The target is an AraC-type DNA-binding protein from Burkholderiales.

Target sequence: MANDARLLRIAGALLADPARRWSLQAWADWAGLSSRSLSRRFVAETSLRFTAWTQRVRLLRSLEWLADGQPVTRVALELGYDSVSAFIALFKRERGRTPAAYFGRQAAPVGHSGPKLT

Starting nanobody, numbered sequentially along its chain: QVQLQESGGGLVQAGGSLRLSCAASGNTFRITRSGWYRQAPGKEREFVASISTLRDTEYADSVKGRFTISRDNAKNTVYLQMNSLKPEDTAVYYCAVREAGSGEYPDDYSYWGQGTQVTVSS

A model of the two together, with the target as the first chain:
Amino acid sequence: MANDARLLRIAGALLADPARRWSLQAWADWAGLSSRSLSRRFVAETSLRFTAWTQRVRLLRSLEWLADGQPVTRVALELGYDSVSAFIALFKRERGRTPAAYFGRQAAPVGHSGPKLT
Amino acid sequence: QVQLQESGGGLVQAGGSLRLSCAASGNTFRITRSGWYRQAPGKEREFVASISTLRDTEYADSVKGRFTISRDNAKNTVYLQMNSLKPEDTAVYYCAVREAGSGEYPDDYSYWGQGTQVTVSS
């Protein structure tokens, strides 16, 4: 965990609202750092680049929400994806299976008019 | 277009409670987070609390333990229960909502209410 109070503030805010798509500059401005300092300190304290860390947080939160039974469409929207297919592809790449397969949910039958994904 | 209707403000004695409501109408599907901000005279607008449609919450340190944000997704309505009110909570309280894919900085909410006055007397 980061020791710098400003980094802890950023991490806490992202954990509380993982849908945030703020740029590195916006996070730095919000926490009272330069973006260069944020980038360097974040790697030094966490061993991850800031953007890699934020992606891991979003994936972790997606696992929690899906395990809780939240619809894949809502989860994708909350994480800022324009398309459910894009979220499913990312999830499959990172976890090896689609969200439905990973959590054992029944898929709608092929050719059936299933839930609208809008 | 999303339209916000705030209610529940008023005058209350220190130590009292108020409950603010913010009803969203219109094209609400893309709303991902709703929150409350407040602004006292001569001060900058400050964050109070927010809640996602998945019920993740965030609170300003100054209100933790005293204020509770909640939502009714069926009614597209967000509530702020304010307990143990202090004179320093006196402000205009603004409801705000964020749509998916919103901007790159903290206060970039897509729609804002017109505000409701909360006055806490000693």
């Amino acid at each position: 965990m980061a020791n710098d109070a400003r980094l802890l503030r950023i991490a806490g805010a992202l954990l509380a609202d993982p849908a945030r798509r703020w740029s590195l500059q916006a996070w730095a401005d919000w926490a009272g750092l330069s973006s260069r300092s944020l980038s360097r300190r974040f790697v030094a304290e966490t061993s991850l680049r800031f953007t890699a860390w934020t992606q891991r947080v979003r994936l972790l939160r997606s696992l929690e929400w899906l395990a809780d039974g939240q619809p894949v469409t809502r989860v994708a929207l909350e994480l800022g994806y324009d398309s459910v297919s894009a979220f499913i592809a990312l999830f499959k790449r990172e976890r090896g299976r689609t969200p439905a397969a990973y959590f054992g949910r029944q898929a709608a039958p092929v050719g059936h008019s299933g839930p609208k994904l809008t | 277009q999303v339209q916000l209707q705030e209610s529940g403000g008023g005058l209350v004695q220190a130590g009292g409670s108020l409950r603010l409501s913010c009803a969203a109408s219109g094209n609400t599907f893309r709303i991902t987070r709703s929150g409350w901000y407040r602004q006292a005279p001569g001060k900058e607008r400050e964050f109070v609390a927010s809640i996602s449609t998945l019920r993740d919450t965030e609170y300003a340190d100054s209100v933790k333990g005293r204020f509770t944000i909640s939502r009714d997704n069926a009614k597209n309505t967000v509530y702020l229960q304010m307990n143990s009110l202090k004179p320093e909570d006196t402000a205009v309280y603004y409801c705000a909502v964020r749509e998916a894919g919103s901007g790159e900085y903290p206060d970039d909410y897509s729609y804002w209410g017109q505000g409701t006055q909360v006055t806490v007397s000693s």

All structures and rankings here are computed predictions of the interface, and none has been checked by experiment.

## Variant 1: T32→L

Q: How does the binder fare with T32→L in CDR1?

A: It ranks lower than the starting design, which remains the baseline. Threonine rests against target L77 and E78, whereas the leucine variant has no reliable predicted placement. The larger side chain may not fit against this helix.

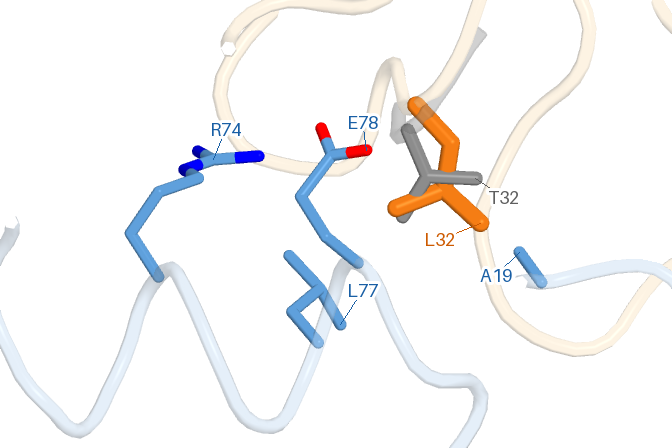
Binder T32→L with target A19, R74, L77 and E78, showing the old side chain in gray, the new in orange and target residues in blue. These views use one predicted model apiece and draw its polar contacts as dashes; a bond that most other predictions lack is treated as absent in the text.

## Variant 2: R33→Y

Q: What does R33→Y in CDR1 do?

A: The variant ranks far lower. Arginine lies against target D17, forms a salt bridge with it and hydrogen-bonds to the backbone of target A16. With tyrosine the pose becomes uncertain, plausibly because a neutral ring cannot replace that charge pairing.

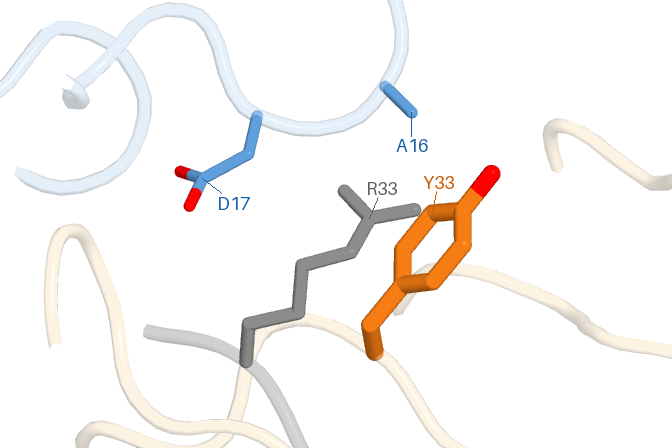
Binder R33→Y beside target A16 and D17.

## Variant 3: F29→S

Q: What follows from F29→S in CDR1?

A: The ranking hardly moves, and F29 stays. Serine gives up the ring's contact with target L77 but keeps the backbone hydrogen bond to target R74, suggesting that the ring adds little.

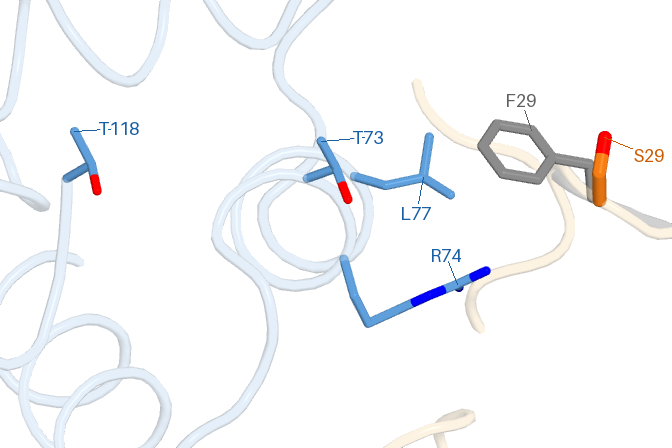
Binder F29→S with target T73, R74, L77 and T118.

## Variant 4: R98→N

Q: Where does the CDR3 mutation R98→N rank?

A: Far lower than the baseline. Arginine forms a salt bridge with target D17, despite sitting near the likewise positive target R20. Asparagine is shorter and neutral, and the loss of that pairing may be why the binder cannot be placed with confidence.

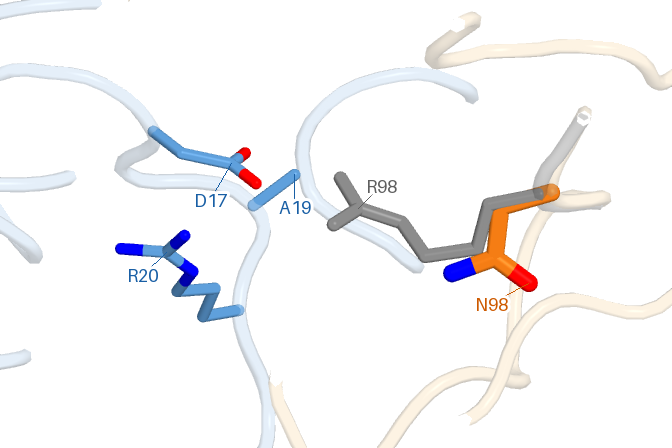
Binder R98→N, overlaid on the baseline pose, with target D17, A19 and R20.

## Variant 5: Y105→E

Q: How does Y105→E in CDR3 compare?

A: It ranks higher and becomes the baseline. Tyrosine's backbone hydrogen bond to target W22 is lost, and glutamate only grazes that residue. Binder D56 also stops packing against target W65, while binder R98 no longer lies close to target R20. Reduced repulsion between those arginines could explain the gain, though the contacts leave it unclear.

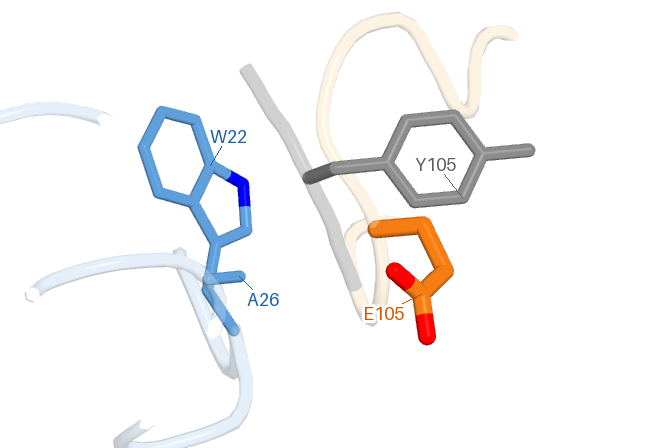
Binder Y105→E near target W22 and A26.

## Variant 6: P106→A

Q: With E105 in place, what comes of P106→A in CDR3?

A: The design ranks lower, so proline stays. Both residues sit against target W22, and binder D56 regains its packing with target W65, so the contacts do not explain the drop. Proline's rigidity may help shape the loop.

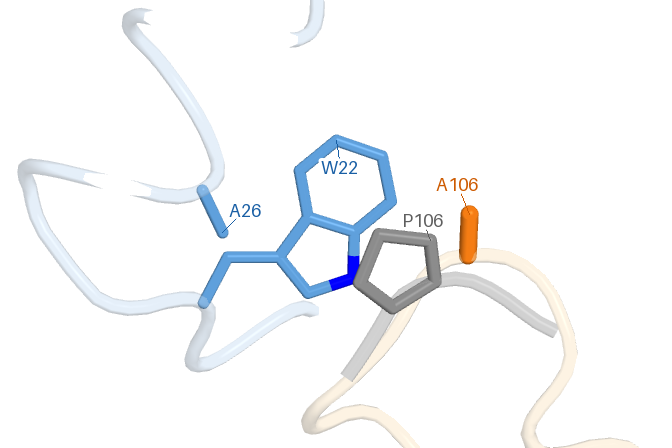
Binder P106→A near target W22 and A26.

## Variant 7: G103→Q

Q: What is the effect of G103→Q in CDR3?

A: This variant ranks higher, and Q103 joins E105 in the baseline. Glycine makes a backbone-to-backbone hydrogen bond with target R21. Glutamine keeps it, bonds in the same way to target A19 and lies against target R20, while binder S102 settles against target R21. A closer fit along this target loop probably accounts for the gain.

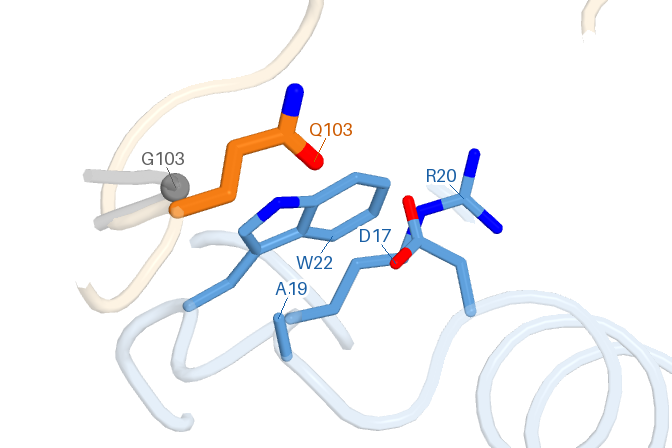
Binder G103→Q with target D17, A19, R20 and W22.

## Variant 8: T32→S

Q: How does T32→S in CDR1 turn out?

A: It ranks far lower. Threonine's packing against target L77 and E78 gives way to faint contact with target R74 and E78, and new packing between binder T53 and target R74 does not compensate. Serine lacks only threonine's methyl group, which therefore seems important to the fit.

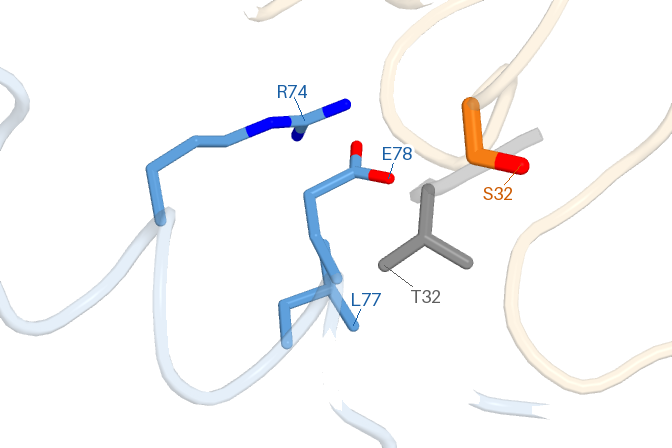
Binder T32→S beside target R74, L77 and E78.

## Variant 9: E104→W

Q: What happens with E104→W in CDR3?

A: The ranking is about the same, and E104 stays. Glutamate just brushes target R21 and W22. Tryptophan makes fuller contact with R21, to no evident benefit.

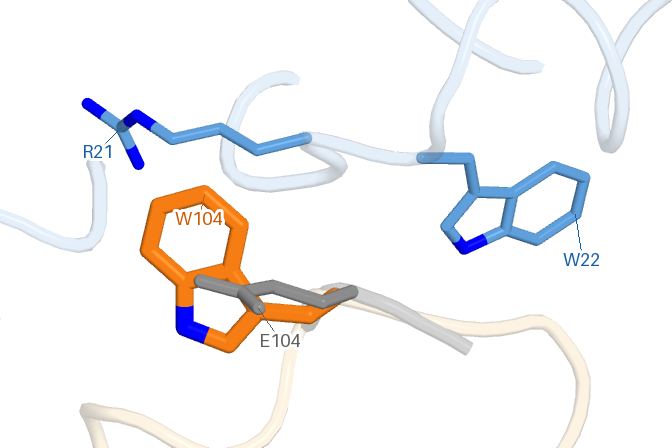
Binder E104→W with target R21 and W22.

## Variant 10: T32→M

Q: Where does T32→M in CDR1 leave the design?

A: Lower than the baseline. Methionine keeps the contact with target L77 and trades target E78 for R74, but binder F29 and T53 lose their hydrogen bonds to R74. Taken with leucine and serine, this suggests that the site suits threonine's compact, branched shape.

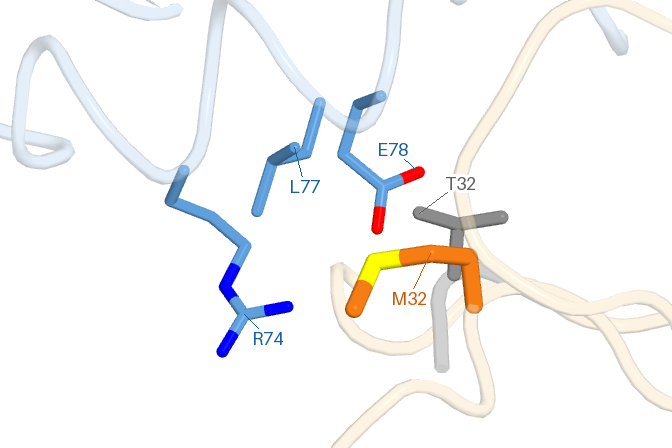
Binder T32→M beside target R74, L77 and E78.

## Variant 11: R98→E

Q: How does the design respond to R98→E in CDR3?

A: It ranks far lower, with no dependable pose. The mutation replaces the salt-bridge partner of target D17 with a charge expected to repel it. As with asparagine, the likely problem is the missing positive side chain.

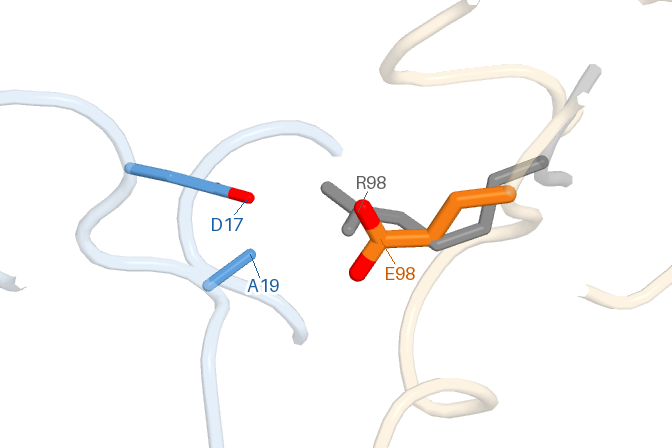
Binder R98→E with target D17 and A19.

## Variant 12: E104→N

Q: What about E104→N in CDR3?

A: It ranks level with the baseline and is not kept. Asparagine skims target R21 and W22 much as glutamate does, so the negative charge here appears dispensable.

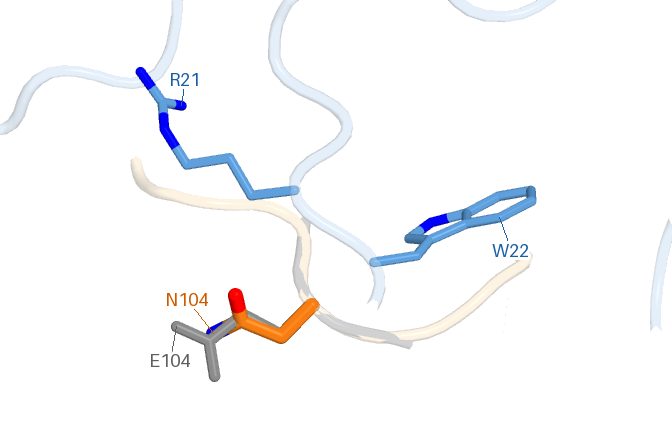
Binder E104→N with target R21 and W22.

## Variant 13: R30→W

Q: How does the binder's R30→W mutation in CDR1 fare?

A: The variant ranks far lower. Arginine has only marginal contact with target L77, yet with tryptophan the binder's placement becomes uncertain. That contact does not explain so large a drop; the bulky ring or lost charge may disturb CDR1.

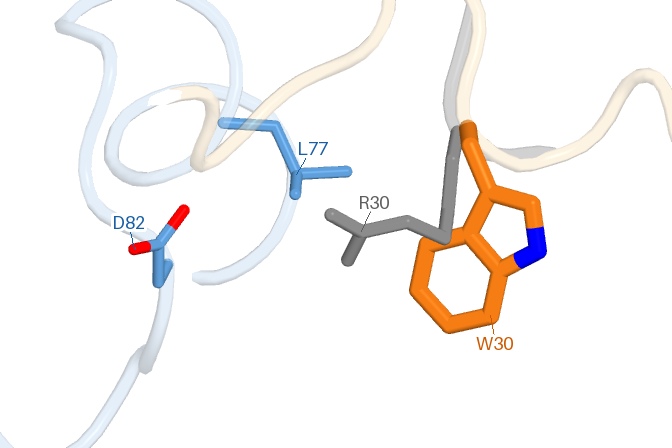
Binder R30→W, overlaid on the baseline pose, with target L77 and D82.

## Variant 14: E104→D

Q: What does E104→D in CDR3 change?

A: The ranking is essentially unchanged, as is the baseline. The shorter acid keeps glancing contact with target R21 and W22 and also grazes target S23, consistent with a tolerant position at the interface's edge.

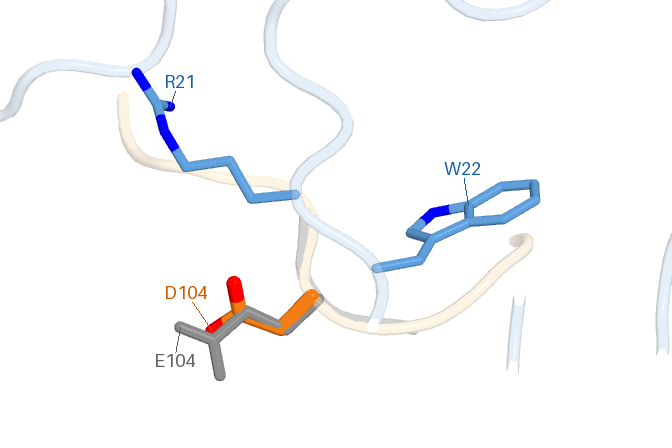
Binder E104→D with target R21 and W22.

## Variant 15: D56→L

Q: Where does D56→L in CDR2 rank?

A: Higher, so L56 is carried forward with Q103 and E105. Aspartate forms a salt bridge with target R61, whereas leucine nestles among target A16, P18, R61 and W65. This largely nonpolar patch seems to reward hydrophobic packing more than charge pairing.

Nearby, binder S52 and the backbone of binder L54 gain hydrogen bonds to target E78, and L54 reaches target V75. These shifts may contribute too, although binder T32 loses its packing against E78.

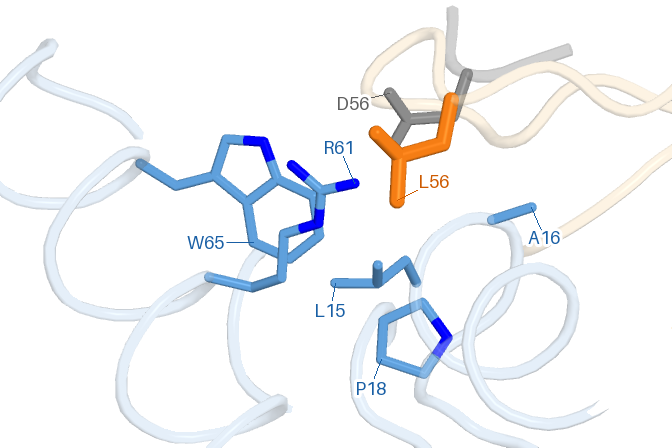
Binder D56→L with target L15, A16, P18, R61 and W65.

## Variant 16: E104→W

Q: How does E104→W in CDR3 fare with L56 present?

A: Again it ranks about the same and is left out. Light contact with target R21, W22 and S23 becomes packing against R21. Binder Q103 also packs against R21 and hydrogen-bonds to the backbone of target G80. However, binder S102 loses its bond to G80 and binder R98 comes near the like charge of target R20, so the changes may cancel.

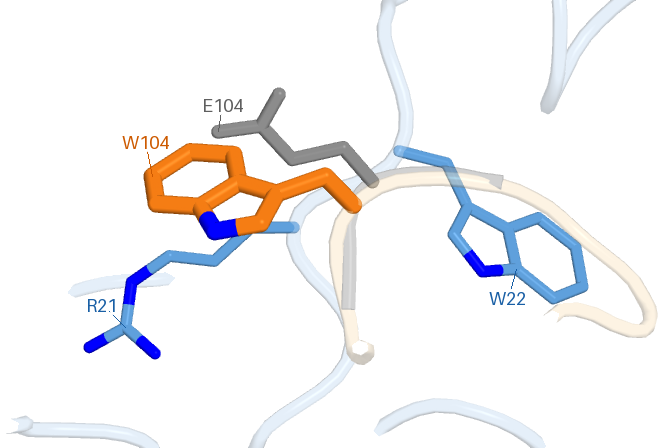
Binder E104→W beside target R21 and W22.

## Variant 17: F29→S

Q: What does F29→S in CDR1 do on the current baseline?

A: The ranking holds steady, and F29 is retained. As before, the backbone bond to target R74 survives while contact with target L77 goes. Binder L54 also loses its packing with target V75 and its backbone bond to target E78, apparently at little cost.

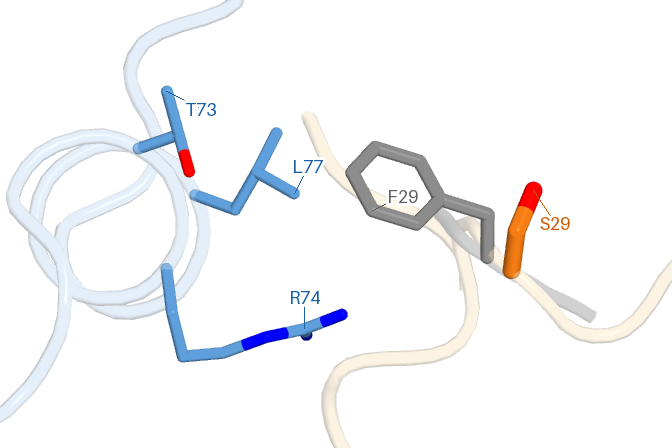
Binder F29→S with target T73, R74 and L77.

## Variant 18: S102→G

Q: What results from S102→G in CDR3?

A: It ranks on a par with the baseline, which stands. Glycine preserves serine's main-chain hydrogen bond to the backbone of target G80, an interaction that needs no side chain. Binder L54 loses contact with target V75.

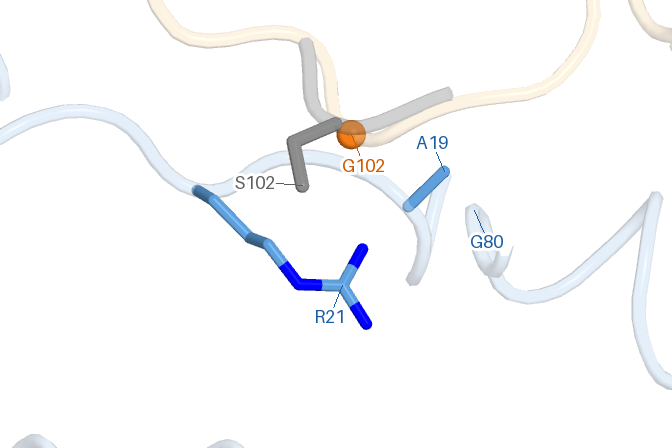
Binder S102→G with target A19, R21 and G80.

## Variant 19: S102→N

Q: How does S102→N in CDR3 compare?

A: There is no clear change in rank, so serine stays. Asparagine loses the backbone bond to target G80 and only brushes target R21, G80 and D82, while binder L54 again parts from target V75. Neither lost interaction appears essential.

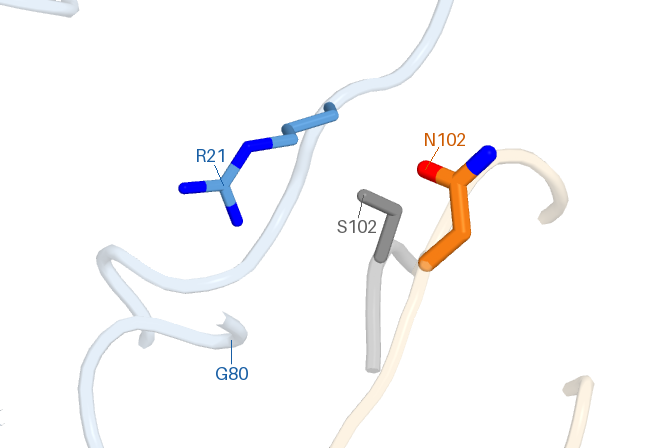
Binder S102→N with target R21 and G80.

## The resulting design

Q: Which design ranks highest overall?

A: The one carrying D56→L, G103→Q and Y105→E. It ranks far higher than the starting nanobody, and its interface is predicted with confidence.

Final sequence: QVQLQESGGGLVQAGGSLRLSCAASGNTFRITRSGWYRQAPGKEREFVASISTLRLTEYADSVKGRFTISRDNAKNTVYLQMNSLKPEDTAVYYCAVREAGSQEEPDDYSYWGQGTQVTVSS

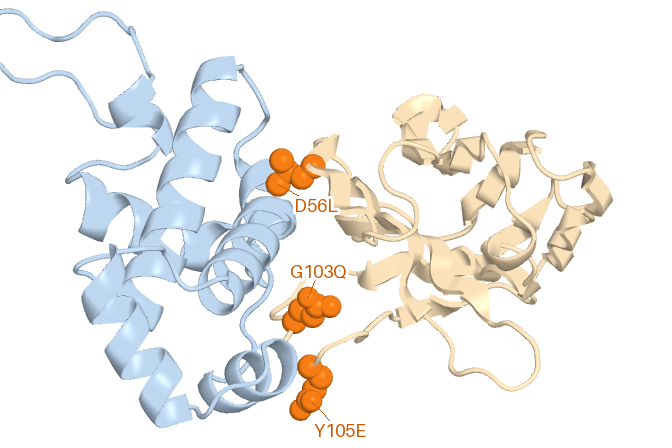
The final complex, with the target in pale blue, the binder in pale orange and side chains that differ from the start as orange spheres.

## What the target wants

Q: What do the predictions favor in a binder?

A: They favor arginines at binder positions 33 and 98, both paired with target D17. They also favor threonine at 32 against target L77, and a hydrophobic leucine at 56 on the patch formed by target A16, P18, R61 and W65. In CDR3, the preferred residues are glutamine at 103, whose backbone pairs with target R21 and W22 in the final model, glutamate over tyrosine at 105, and proline at 106 against W22.

The modelled interface also includes hydrogen bonds from CDR1 and CDR2 to target R74 and E78, packing by binder L54, and a salt bridge from binder E58 to target R20, though no variant isolates their contributions.

The predictions argue against neutral or acidic replacements for R98, tyrosine at 33, larger or smaller side chains at 32, alanine at 106 and tryptophan at binder position 30. Binder positions 29, 102 and 104 tolerate the mutations tried but show no predicted gain from them.